The binder covers a largely nonpolar patch on the target, a fatty acid-binding protein homolog 5-like protein from Enteropneusta. The patch consists of a short helix, the turn leading into it and neighbouring loops. Every structure and outcome here is computed, and none comes from a binding experiment.

Target sequence: MASLAEFAGKWVFVKHENSEPLFAEMGIPDVAAKAMAAAKPSLEIYEDDGCWVLKEASQSSPKPHLEKFKLGEPTDILTMFGKRKIIATLEDGKLYTRGTTPGDDLVAVRELVGDQLVAKVTKNNVTGVCYFCRA

Starting binder, an 86-residue minibinder: MFEAVRELRRLFREARAKAIRSRKLSKSREEFARRFNEIVKYVTRRYEELRRSASPEERRELDRVFEKGEAALVKLYLKETEGFNR

In silico complex, binder last:
Amino acid sequence: MASLAEFAGKWVFVKHENSEPLFAEMGIPDVAAKAMAAAKPSLEIYEDDGCWVLKEASQSSPKPHLEKFKLGEPTDILTMFGKRKIIATLEDGKLYTRGTTPGDDLVAVRELVGDQLVAKVTKNNVTGVCYFCRA
Amino acid sequence: MFEAVRELRRLFREARAKAIRSRKLSKSREEFARRFNEIVKYVTRRYEELRRSASPEERRELDRVFEKGEAALVKLYLKETEGFNR
């Protein structure tokens, strides 16, 4: 059974790259994209009752964002862009999150590189990257 | 309070009301994003106009009000767009 145990824990923001162009591609208004790119999100990953939970907190949002899923199983998550049906898989040590709805081309890839968690999000061939280190 | 600063505060109150109304009128997140961008552009243009003829003291206060008003509009956008369902 595949496991995200090595991803588990608390992660603090280091830096990001190309976030404003990614946010623009996602349809986020300019002023909001700039504010989101200036934020320093934190990430916590843990297992809860047979599911994995990704908890993201950011100064640009009043509430933490939670994604709860089982690897390989389609699930609904609520995002700032509305309800999304996703499937999360672990492939070659990388955590992929893909939309399952036709036309949903937003792909997230998270991997451990040295002591950092590197999160890459791609929309229409525009990729933004966020780097985290352990708390 | 400086008259230019009073005007900028009024413009942000109007922008907030327009953003809420635009959310209700928008049928998609993309439409709302476009409407929101236009609201922010208008306030920004008016702020620049007010700033251009302001004294150094007035400019400092205008900048403070603009920074806070812009941040409040961003928070409003993020809150209002959260409610779009398919």

The binder initially uses its second and third helices. From helix 2, R29 lies against the target's F81 and hydrogen-bonds to its backbone, A33, F36 and N37 surround the target's P29, and N37 also bonds to the backbone of the target's D30. The binder's F36 and V40 meet the target's V31, as do E70 and V74 from helix 3, while Y77 and L78 extend the contact to the target's A32 and S60. Each round is compared with the reference, meaning the best design so far.

Round 1 combines F36Q, E70A and Y77F, and the variant is predicted to behave as a severely compromised binder. In the reference, these positions cover the target's P29, V31 and A32, but the variant cannot be placed reliably. Trading the F36 ring for a polar amide plausibly costs nonpolar contact, although the three substitutions cannot be judged separately.

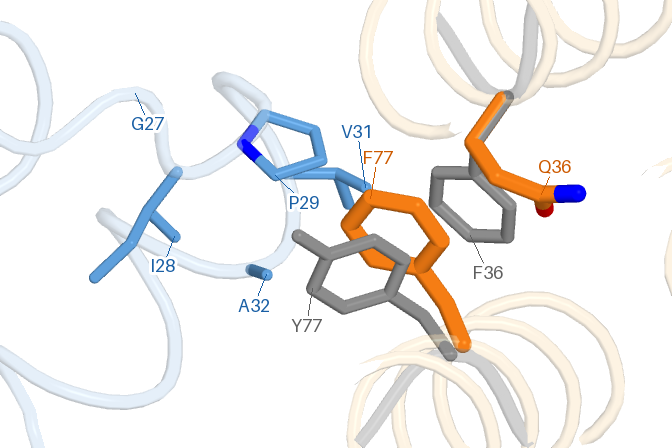
F36Q and Y77F laid onto the earlier pose near target P29, V31 and A32, with old side chains gray, new ones orange and target residues blue. In every panel, a dashed line is a polar contact in that particular model; the text counts only contacts that most of the models share.

In round 2, with L78D in place, predicted binding falls steeply. The leucine on helix 3 rests against the target's S60, and the aspartate variant has no dependable bound arrangement. The target's M36 and M80 are nearby, so a likely cost is moving a carboxylate out of water into greasy surroundings.

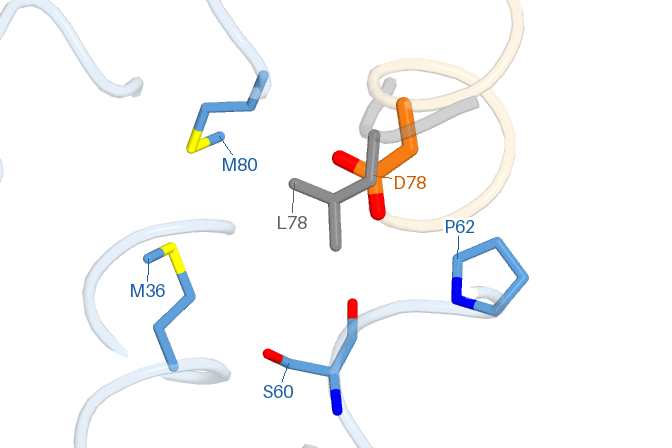
L78D with target M36, S60, P62 and M80.

The substitution in round 3 is V74I, and the modelled hold on the target becomes much looser. The valine sits against V31, A32 and A35 on the target helix, whereas the isoleucine variant finds no convincing fit. Since the chemistry hardly changes, I suspect the two helices are too close to accept an extra carbon.

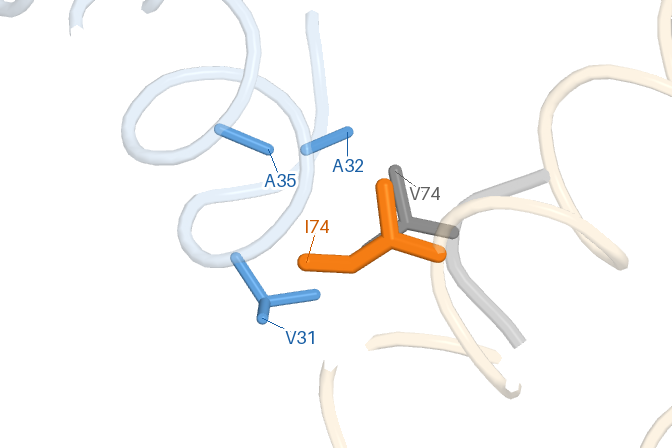
V74I with target V31, A32 and A35.

Round 4 tries E82R, which should bind about as well as the reference. The glutamate, in the loop after helix 3, has no steady partner. Arginine lies against the target's M80 and makes a backbone-to-backbone hydrogen bond with the target's G82, and the binder's T81 also reaches M80. These peripheral additions bring no clear gain, so E82 stays.

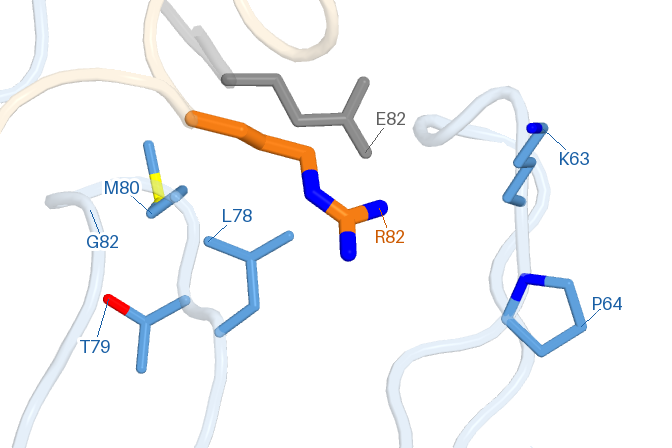
E82R with target K63, M80 and G82.

The round 5 variant, A33E, comes out in the prediction as a badly weakened binder. Alanine on helix 2 sits directly against the target's P29, and with glutamate the binding mode becomes uncertain. A spot that suits a methyl group probably has too little room, or too little water, for a long charged side chain.

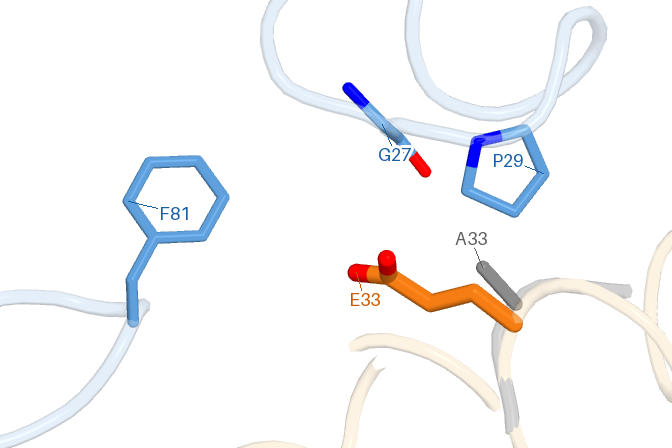
A33E with target G27, P29 and F81.

With L78V in round 6, computed binding stays about level. The binder's residue 78 exchanges the target's S60 for S61, P62 and M80, and the binder's Y77 and T81 also touch M80. A smaller hydrophobic residue is evidently tolerated where aspartate is not, but the reference keeps its leucine.

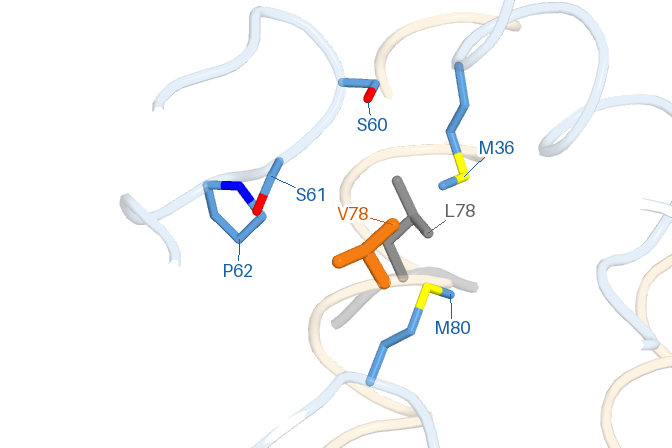
L78V with target S60, S61, P62 and M80.

Round 7 brings Y77T, and the predicted hold is neither noticeably tighter nor looser. Tyrosine touches the target's P29 and A32, while threonine keeps only P29. The binder's L78 moves from S60 to A32, and its N37 leaves P29 for closer contact and another hydrogen bond with the target's D30. These adjustments may offset the missing ring. Y77 is retained.

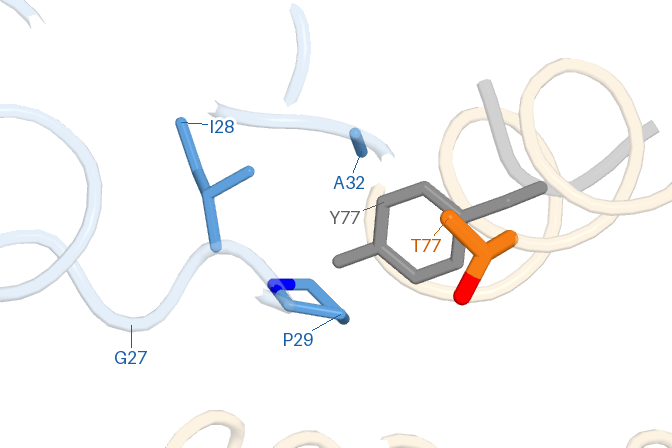
Y77T with target P29 and A32.

Round 8 joins R29K, A33V and F36Y, a variant expected to bind far less tightly than the reference. The original helix 2 residues contact the target's F81, P29 and V31, and no trustworthy complex emerges with their replacements. Lysine has less hydrogen-bonding reach, valine adds bulk and tyrosine adds a hydroxyl, and any of these could be responsible.

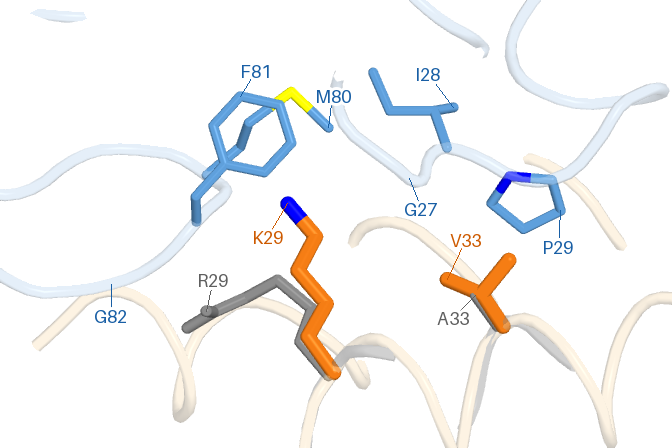
R29K and A33V laid onto the earlier pose near target G27, P29 and F81.

Round 9 tests L78F, which behaves as an improved binder in the model. Where leucine meets the target's S60, phenylalanine settles against A32, M36 and M80. The broad ring appears to bridge the target helix and the neighbouring loop, and flexible methionine side chains make good partners for an aromatic face. This variant becomes the reference.

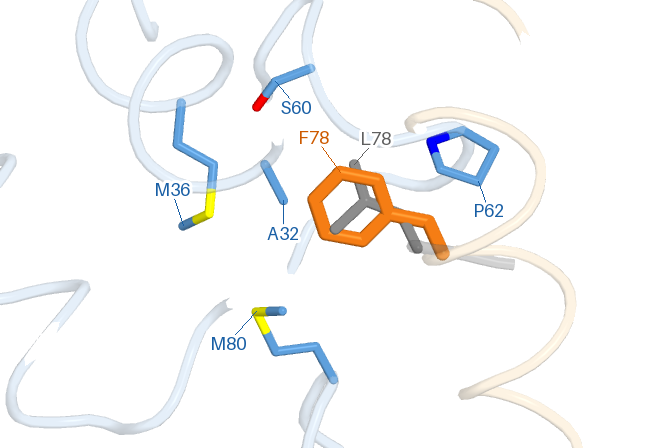
L78F with target A32, M36, S60 and M80.

With F78Q in round 10, predicted binding drops sharply. Glutamine hydrogen-bonds to the backbone of the target's S60 but gives up the ring's contacts with A32, M36 and M80. Together with the aspartate result, this suggests that the position needs nonpolar surface, and that a new hydrogen bond is poor compensation. F78 stays.

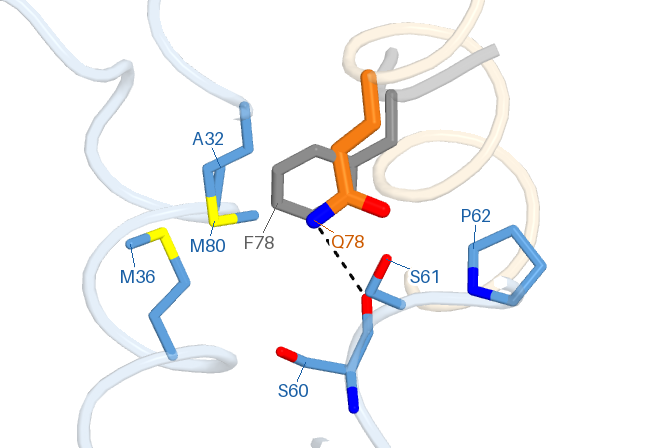
F78Q with target A32, M36, S60 and M80.

Round 11 pairs Y77M with E82D, and the computed grip is far looser. In the reference, Y77 covers the target's P29 and A32, and E82 only grazes P62 and K63. The variant has no well-defined position on the target. Since threonine is tolerated at 77 in the starting design, loss of the ring is not a sufficient explanation, and the cause remains open.

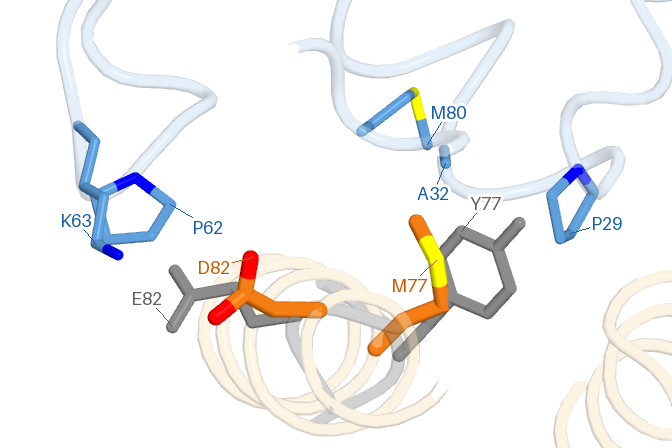
Y77M and E82D with target P29, A32, P62 and K63.

The round 12 variant carries E70P and E82Q and should bind much more weakly than the reference. E70 leans on the target's V31, E82 is marginal, and the new design cannot be placed with any assurance. Proline lacks the backbone NH that a helix relies on, so distortion of helix 3 is my guess, though neither substitution is tested alone.

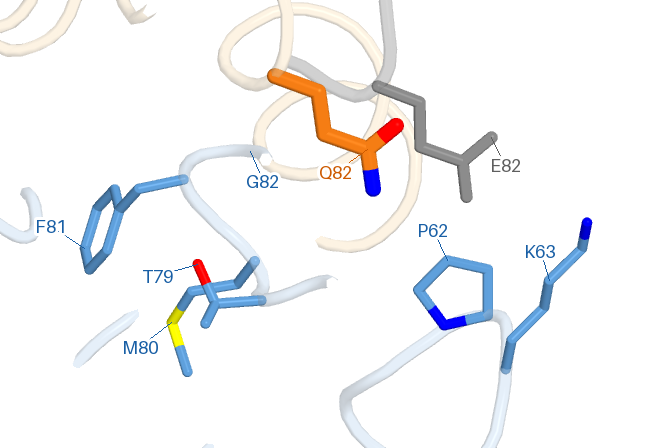
E82Q with target P62, K63, M80 and F81.

In round 13, A33E with F78M is predicted to make a heavily compromised binder. The reference has A33 against the target's P29 and F78 against A32, M36 and M80, while the variant yields no reliable contacts to compare. A33E is already very damaging by itself in round 5, so this says little about methionine at 78.

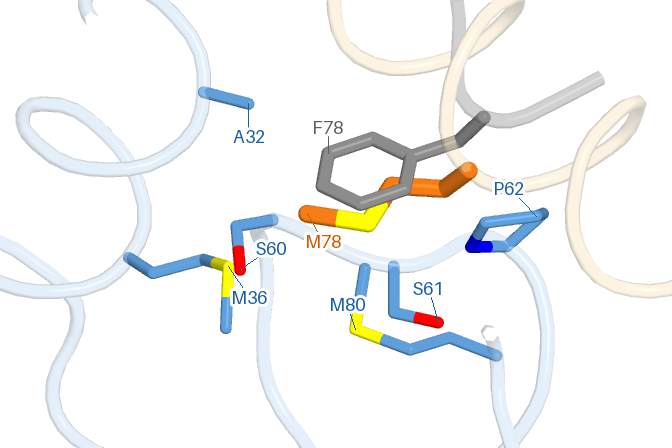
F78M with target A32, M36 and M80.

With V74A and Y77K in round 14, modelled binding falls a long way. These helix 3 residues normally cover the target's P29, V31 and A32, and the variant's placement is unresolved. Alanine could leave a gap and lysine could bring charge onto a nonpolar surface, but their shares of the loss are unknown.

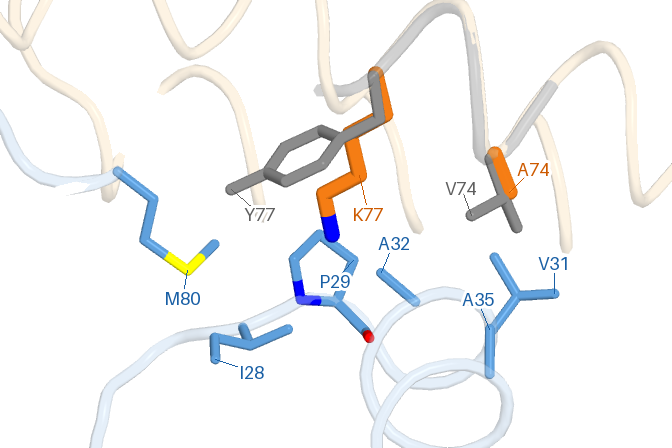
V74A and Y77K laid onto the earlier pose near target P29, V31 and A32.

Round 15 introduces K41R, Y77F and N85F, and the predicted hold is tighter. K41 on helix 2 has no lasting partner, whereas arginine forms a salt bridge with the target's D30. F77 keeps the target's P29 but loses A32. In the binder's tail, N85 touches the target's L78 and bonds to the backbone of the target's G82, while F85 makes no consistent contact.

The whole binder also shifts. Its R29 switches its hydrogen bond from the backbone of the target's F81 to that of M26, its R29 and A33 now lie against G27, A33 leaves P29, and V40 leaves V31. The salt bridge is an attractive explanation, but nothing isolates it. All three substitutions enter the reference, including Y77F, which is also part of the poorly scoring combination in round 1.

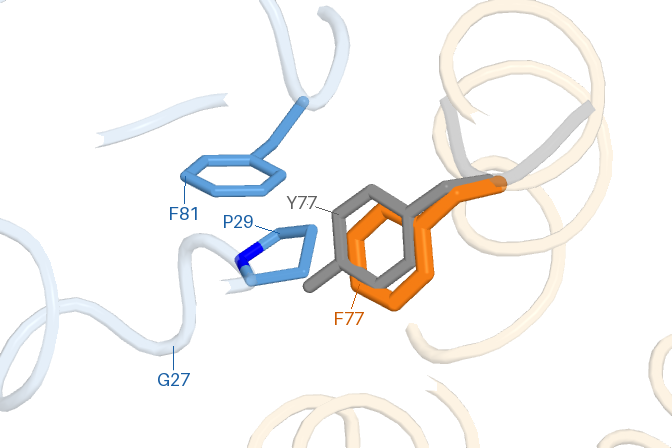
Y77F with target G27, P29 and F81, the old binder laid onto the new pose.

Round 16 combines E30Q and E82K, which should bind more tightly than the reference. E30 on helix 2 only brushes the target's E25, M26 and G27, whereas glutamine hydrogen-bonds to the backbone of E25 and rests against G27. An amide can donate to a backbone carbonyl as a carboxylate cannot, and it removes a negative charge near E25. K82 skims the target's F81 and G82, much as E82 skims F81, and the binder's T81 gains contact with F81. The contacts point toward Q30, but the gain belongs to the pair, and both are kept.

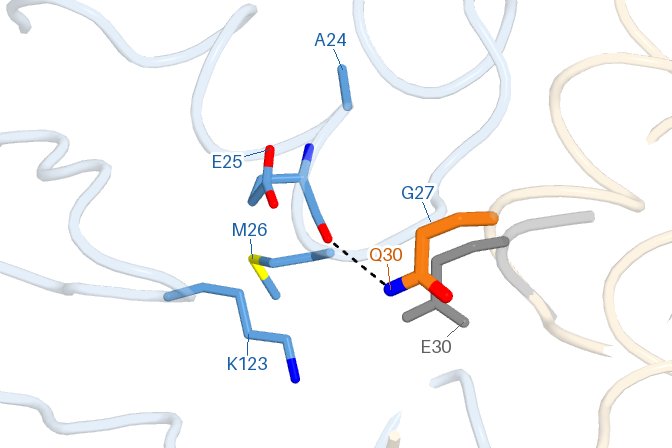
E30Q with target E25, M26 and G27.

The round 16 design is the overall best. It carries E30Q, K41R, Y77F, L78F, E82K and N85F, has a confidently modelled interface, and is predicted to bind far better than the start.

Final sequence: MFEAVRELRRLFREARAKAIRSRKLSKSRQEFARRFNEIVRYVTRRYEELRRSASPEERRELDRVFEKGEAALVKLFFKETKGFFR

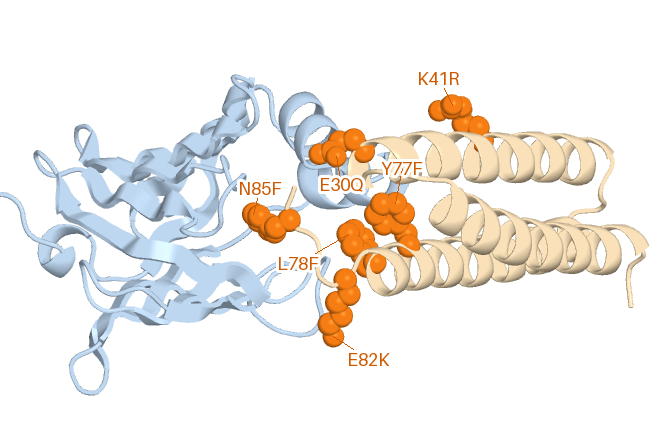
The final complex, with the target pale blue, the binder pale orange and side chains that differ from the start as orange spheres.

For this target, the predictions favor a close nonpolar fit with polar contacts around it. The clearest preference is phenylalanine at binder position 78, which ends up against the target's A32, M80 and F81. The binder's F36 and F77 cover the target's P29, although the ring at 77 may be dispensable, and its V74 and E70 meet V31. Small residues appear to suit the tight spots, with valine at 74 and alanine at 33.

Around that core, the favored design offers hydrogen-bond donors: R29 and Q30 to the backbone of the target's M26 and E25, and N37 and the positively charged R41 to the target's D30. The binder's T81 and the backbone of its G83 engage the target's F81. Support for Q30 and R41 comes only from combined substitutions. The predictions argue against aspartate or glutamine at 78, glutamate at 33 and isoleucine at 74 and, less directly, against proline within helix 3.